The target is a thiol:disulfide interchange protein DsbD N-terminal domain-containing protein from a Gammaproteobacteria bacterium.

Target sequence: MIVGFFSLLSHAQIFDSNNFIPSPEEAFTLSADVENQSVLINFKLVPATYIYLDKIFLKDSKDLNINFKLLGKKKEKEDVFFGLIEIVDSDFKIKFSSENKEKISLNYQGCYENKVCYPSKMKNIIIKYDKKRISSVKID

Starting minibinder sequence: MTREELLEAIRALKRRFRGNPEARAFLERAERLAREGKVSKIEAFVPKDGSGEVVFTLFVYDEERDAYLVVDEGRVRR

Co-folded model of the target and the binder:
Amino acid sequence: MIVGFFSLLSHAQIFDSNNFIPSPEEAFTLSADVENQSVLINFKLVPATYIYLDKIFLKDSKDLNINFKLLGKKKEKEDVFFGLIEIVDSDFKIKFSSENKEKISLNYQGCYENKVCYPSKMKNIIIKYDKKRISSVKID
Amino acid sequence: MTREELLEAIRALKRRFRGNPEARAFLERAERLAREGKVSKIEAFVPKDGSGEVVFTLFVYDEERDAYLVVDEGRVRR
């Protein structure tokens, strides 16, 4: 009588079930400031999150790009396809000129650990002027 | 990412890894799942652990969380 054993090998454990998965708004908290008539957008990142640097972009109401300066530490992640891509995994700021525009859209995209990646999020930056100077900036 | 963009990404990975049977098997399964709408995103990264491996990650979009949740992972040699 022959007894055969089938050994079932390990299953990939994809999900870490012991935690909240933060919402995109919980993972990435944005606030706005004005510094020397430039707009600053502050990104506060929950630990173990990161944002793709090349997926941050600003556009005006005519869908034209607005350049920004990154104030923060970049890191690299190696994508098989695109090679080294840049991420930010700690709090950072972006700084840009509003160019007399009243509405600028901001897109950003990131992930939480090896569990979740969020779609691109879009926020509107609403800028008010008093006598051609920025009087307020809001993230809508 | 559209289904068409996802399928194109998977096919490109299949070409990159055509000499690796384990990678090809994983990616063929991923392609079937993408066609069935059971996978909506793939990533492929080299971990920083010095293993010489590639990690493929499959995601499905979860409407309730507005997020792509990991549903499968495969590790293969380069």

Every structure and outcome below comes from computation, and none from an experiment.

## Candidate 1: V71F

With V71F, predicted binding is much weaker than for the starting design, which remains the current lead. Binder V71, on strand 3, has no stable contact with the target, and the F71 variant cannot be placed reliably. Lost contacts at this position cannot explain the result, though the larger ring may disturb the neighbouring stretch of strand, which pairs with target K115 and C117.

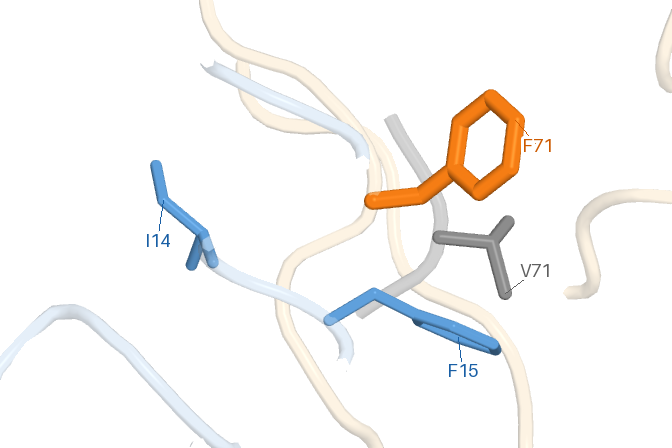
V71F near target I14 and F15, with the old side chain in gray, the new one in orange and target residues in blue. Here and below, any dashes link polar atoms that lie close in one sampled model; a bond that most other predictions lack is treated as absent in the text.

## Candidate 2: A9R

A9R makes predicted binding stronger and becomes the current lead. On binder helix 1, A9 only grazes target F81, whereas R9 rests against it. Arginine's long side chain and flat tip can both lie on an aromatic ring, so the gain plausibly comes from better coverage of this hydrophobic loop residue.

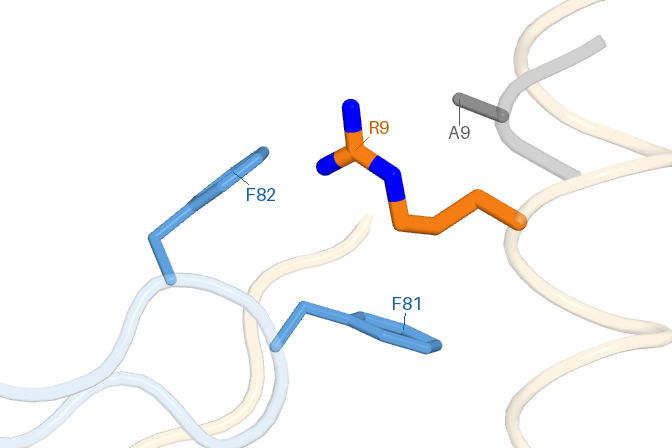
A9R with target F81 and F82.

## Candidate 3: E64M

Predicted binding is essentially unchanged by E64M, and the substitution is dropped. Neither glutamate nor methionine at this binder loop position keeps contact with the target, so the added hydrophobic surface appears to have no partner.

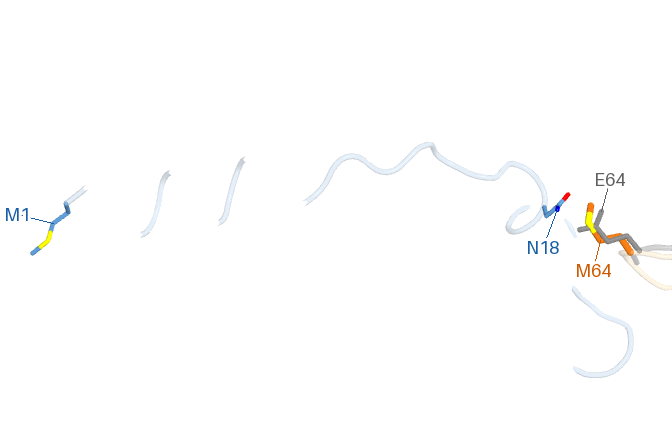
E64M with target M1 and N18.

## Candidate 4: F45P

F45P gives much weaker predicted binding and is discarded. Binder F45 lies against target K77, E78 and D79, while the proline variant has no dependable bound position. Its strand 1 neighbours, A44 and V46, form backbone hydrogen bonds with target V80 and E78. Proline removes the broad ring and fits poorly in a strand, so it probably disrupts both the packing and this pairing.

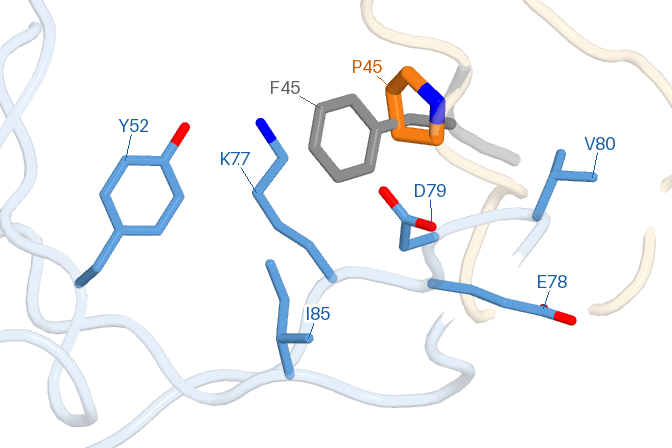
F45P, overlaid on the earlier design's pose, with target Y52, K77, E78, D79, V80 and I85.

## Candidate 5: V70A

Predicted binding is stronger with V70A, which joins A9R in the current lead. Like valine, alanine at this strand 3 position touches target K115 and shares a backbone hydrogen bond with it, and it also meets target I14. Elsewhere, binder R65 contacts target I21, and binder E73 gains a hydrogen bond to target N114. The smaller side chain may let the strand settle more comfortably against the target.

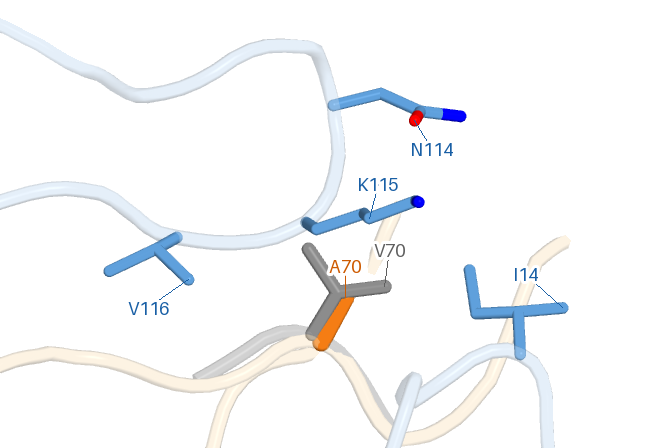
V70A with target I14, N114, K115 and V116.

## Candidate 6: R9F

R9F leaves predicted binding about where it is, so R9 stays. The new ring touches target F82 as well as F81, but binder L13 loses its contact with F81. These changes may offset each other, leaving the aromatic side chain no advantage over arginine.

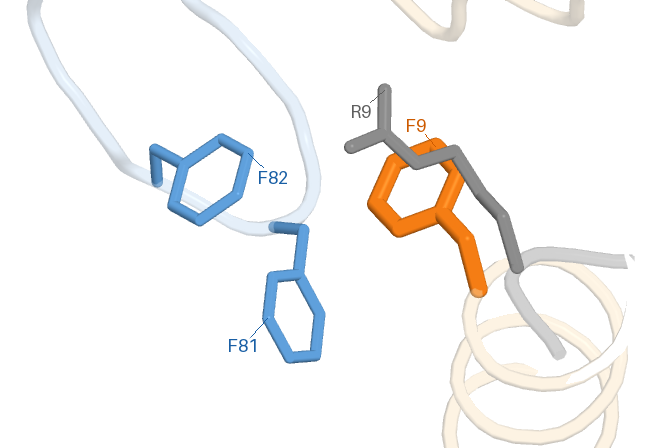
R9F with target F81 and F82.

## Candidate 7: Y68I+L69M

For Y68I+L69M, predicted binding is far weaker, and neither substitution is kept. In the current lead, binder Y68 pairs its backbone with target C117 and lies against C117 and P119, while binder L69 touches target F15 and V116. The variant yields no trustworthy arrangement of the complex. Both replacements are hydrophobic, suggesting that shape matters on this part of strand 3, but their effects cannot be separated.

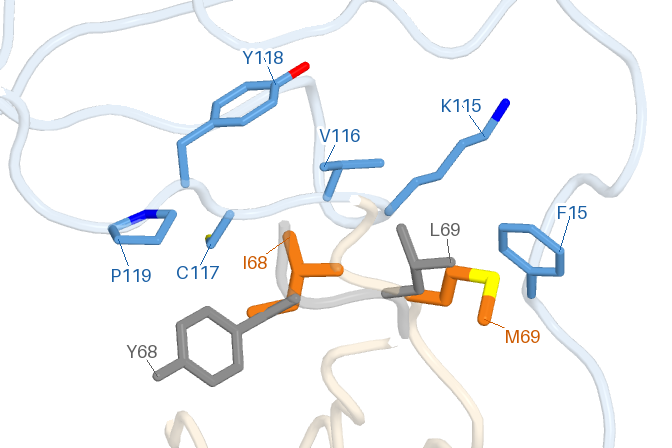
Y68I+L69M, overlaid on the earlier design's pose, with target F15, K115, V116, C117, Y118 and P119.

## Candidate 8: A67T

A67T weakens predicted binding sharply and is set aside. Binder A67, on strand 3, sits against target Y118. Threonine keeps that contact and adds target V116, so the contacts alone do not explain the loss. A branched, partly polar side chain may crowd a space suited to a methyl group.

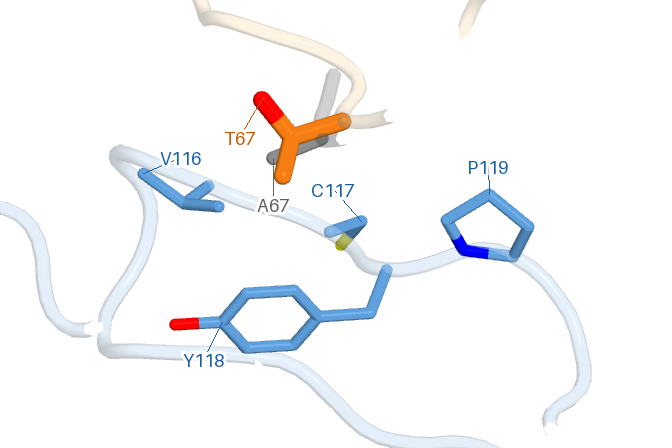
A67T with target V116, C117, Y118 and P119.

## Candidate 9: F45W

With F45W, predicted binding holds steady, and the current lead retains F45. Tryptophan keeps the contact with target K77 but trades E78 and D79 for N114, while binder E43 gains a salt bridge to target K77. The site seems to accommodate a larger aromatic ring without rewarding it.

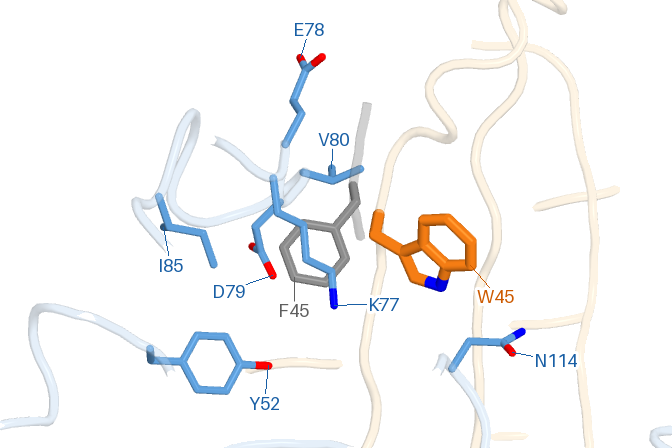
F45W with target Y52, K77, E78, D79, V80, I85 and N114.

## Candidate 10: K48I+A70G

Much weaker predicted binding follows K48I+A70G, and the pair is rejected. Binder K48, in a loop, touches target E76 and hydrogen-bonds to its backbone; isoleucine has no side-chain donor and loses contact. Binder G70 preserves the backbone bond with target K115 but gives up alanine's packing against I14 and K115, and may also loosen the strand. Either substitution, or both, could be responsible.

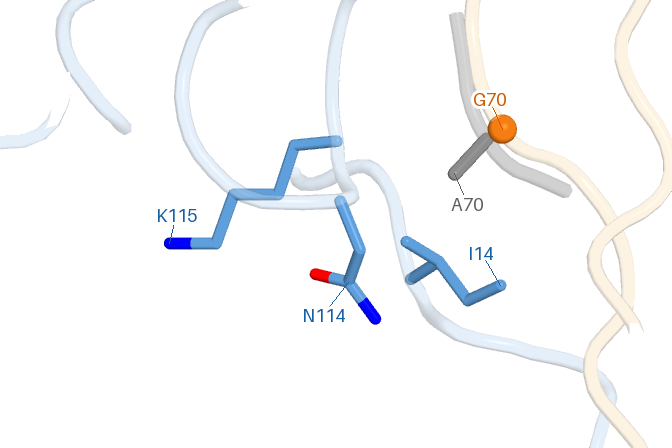
A70G with target I14, N114 and K115.

## Candidate 11: D72E

D72E makes no appreciable difference to predicted binding and is not carried forward. Binder D72, on strand 3, just brushes target H11, and the longer glutamate finds no lasting partner. Binder L13 picks up a contact with target V80, without evident benefit. Position 72 appears peripheral to the interface.

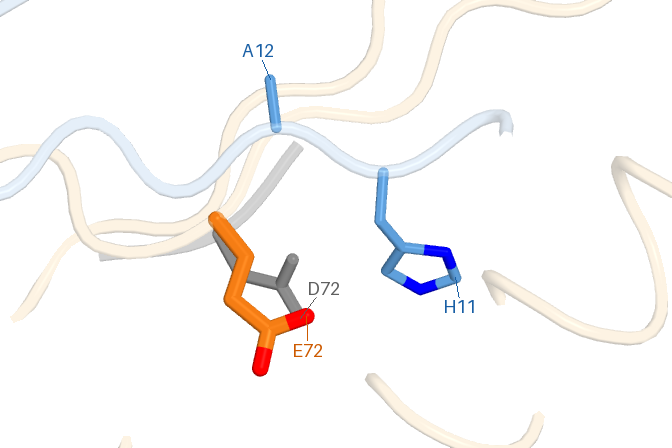
D72E with target H11 and A12.

## Candidate 12: K41M+E43Q

K41M+E43Q brings stronger predicted binding, and both strand 1 substitutions enter the current lead. Binder K41 hardly reaches target C117, whereas M41 nestles against it, a suitable match between nonpolar, sulfur-containing side chains. Binder Q43 keeps the hydrogen bond that E43 makes to target Y52, without the charge. Better packing and a lower cost of burying these side chains could both help, but neither substitution is tested alone.

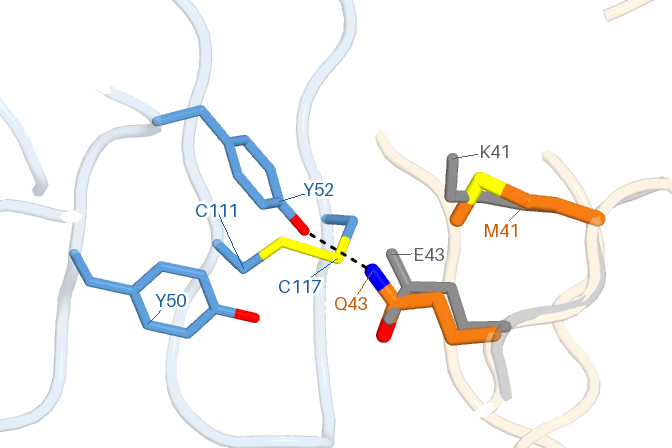
K41M+E43Q with target Y50, Y52, C111 and C117.

## Candidate 13: F17Y+F59T

Predicted binding becomes far weaker with F17Y+F59T, so the current lead stands. On binder helix 1, Y17 touches target V80 just as F17 does. On strand 2, F59 covers target V116 and C117, but the short T59 reaches neither. Binder M41 also loses target C117, and binder Q43 loses its bond to target Y52, although binder D66 gains target P119. The F59 ring may support this whole cluster, but a cost from the Y17 hydroxyl cannot be excluded.

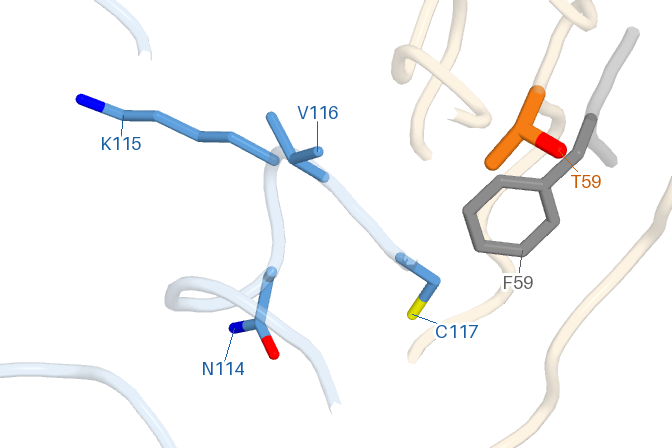
F59T with target N114, K115, V116 and C117.

## Candidate 14: Y68R

Y68R results in weaker predicted binding and is not adopted. Binder R68 retains the backbone hydrogen bond with target C117, but tyrosine's packing against C117 and P119 disappears. A flexible, charged side chain appears to be a poor replacement for a ring on this nonpolar patch.

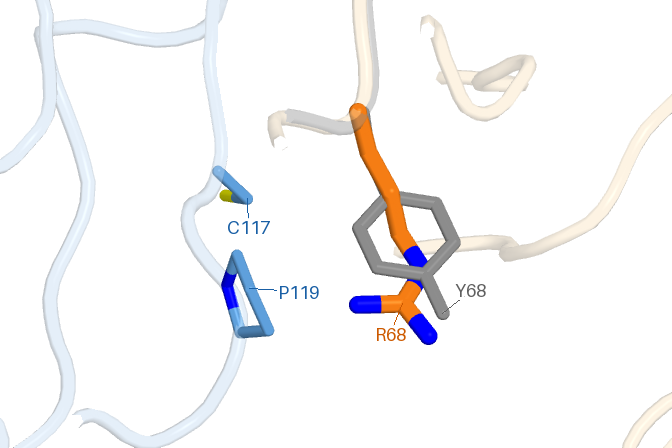
Y68R with target C117 and P119.

## Candidate 15: R9Y

Predicted binding for R9Y is comparable to that of the current lead, which keeps R9. Tyrosine touches both target F81 and F82, as phenylalanine does. Since arginine and both aromatics perform alike, enough reach to cover F81 seems more important than charge or the extra F82 contact.

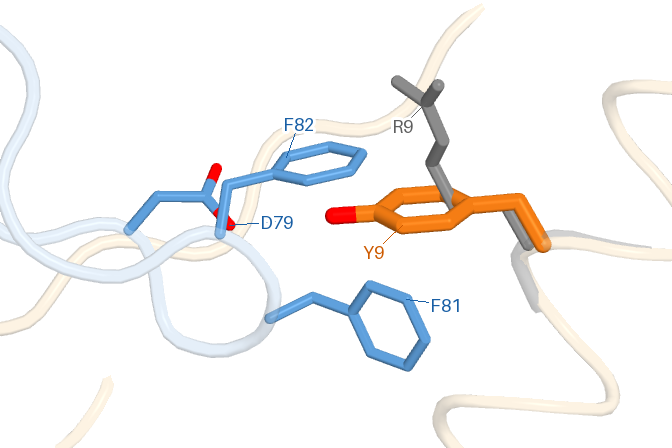
R9Y with target D79, F81 and F82.

## Candidate 16: Y68F

Y68F has little effect on predicted binding, and Y68 is retained. Binder F68 preserves the backbone bond with target C117 and the packing against C117 and P119. New contacts from binder R9 to target F82 and binder D66 to target P119 bring no clear gain. The ring appears to be what counts, with the hydroxyl dispensable.

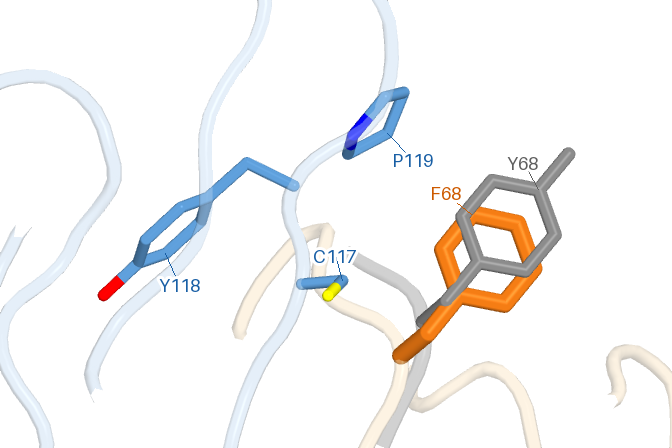
Y68F with target C117, Y118 and P119.

## Candidate 17: Y68V

Under Y68V, predicted binding is much weaker, leaving the current lead in place. Binder V68 still pairs with and touches target C117 but falls short of P119; binder R9 gains target F82. Together with the arginine and phenylalanine results, this suggests that position 68 needs a broad ring spanning C117 and P119. Hydrophobicity alone does not seem sufficient.

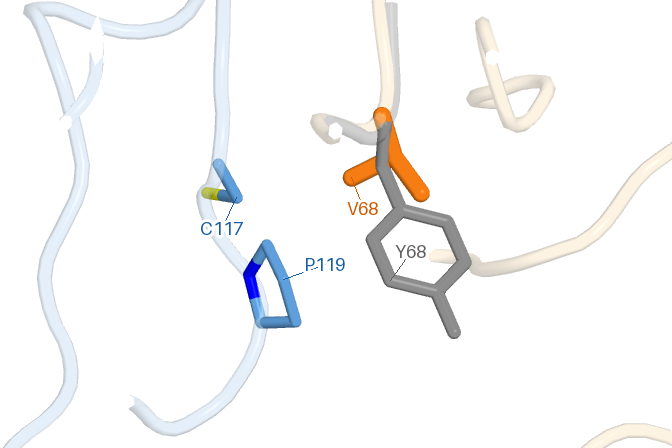
Y68V with target C117 and P119.

## Candidate 18: V46T+A70D

V46T+A70D shows weaker predicted binding, and both substitutions are left out. Binder T46 and D70 keep their backbone bonds and packing with target E78 and K115, respectively, and D70 forms no salt bridge with that lysine. Binder Y68 loses target P119 and binder E73 loses its bond to target N114, while binder R9 gains target F82 and binder F59 gains target N114. Added polarity at the paired strands may shift the fit, though the cost cannot be assigned to either substitution.

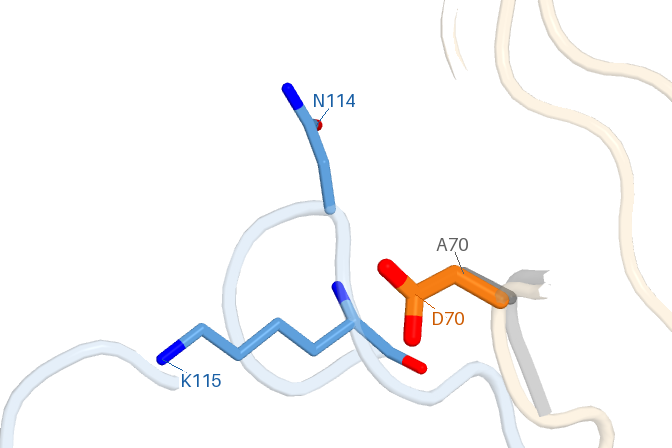
A70D with target N114 and K115.

## The final design

The best design overall is candidate 12, which carries A9R+K41M+E43Q+V70A. Its predicted binding is much stronger than that of the starting design, and its interface is modelled with confidence.

Final sequence: MTREELLERIRALKRRFRGNPEARAFLERAERLAREGKVSMIQAFVPKDGSGEVVFTLFVYDEERDAYLAVDEGRVRR

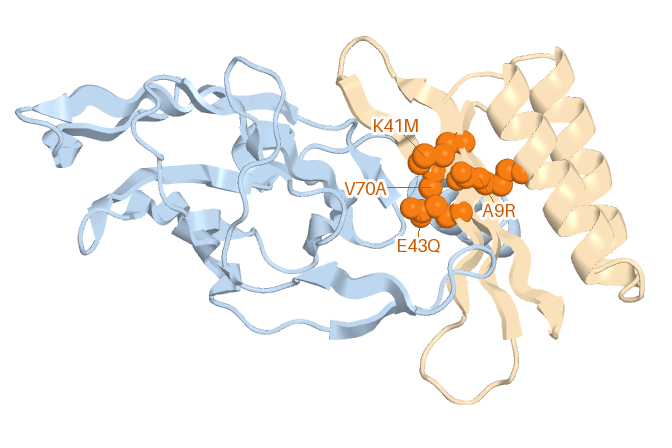
The whole final complex, with the target in pale blue, the binder in pale orange and side chains that differ from the start as orange spheres.

## What this target wants

The predictions favor a binder that pairs its backbone with two stretches of the target: binder A44 and V46 with target V80 and E78, and binder Y68 and A70 with target C117 and K115. Along these binder strands, they favor an aromatic at 45 (phenylalanine or tryptophan), an aromatic at 68 (tyrosine or phenylalanine) and small alanines at 67 and 70.

They also favor covering the target's hydrophobic patches. Target V80 and F81 are met by binder A12, L13, R16, F17 and V54, plus a long or aromatic side chain at 9. Target V116 and C117 are met by binder M41, F59 and L69. Binder Q43, K48, E73 and R78 add polar links to target Y52, E76, N114 and E78, respectively. Support for M41, Q43, K48, F59 and L69 comes from contacts and paired substitutions, so their individual importance is less certain.

The predictions argue against proline at binder position 45, threonine at 67, valine or arginine at 68, and phenylalanine at 71. Glycine and aspartate at 70 are suspect, although each appears only alongside another substitution. The changes tried at peripheral positions 64 and 72 offer no predicted gain.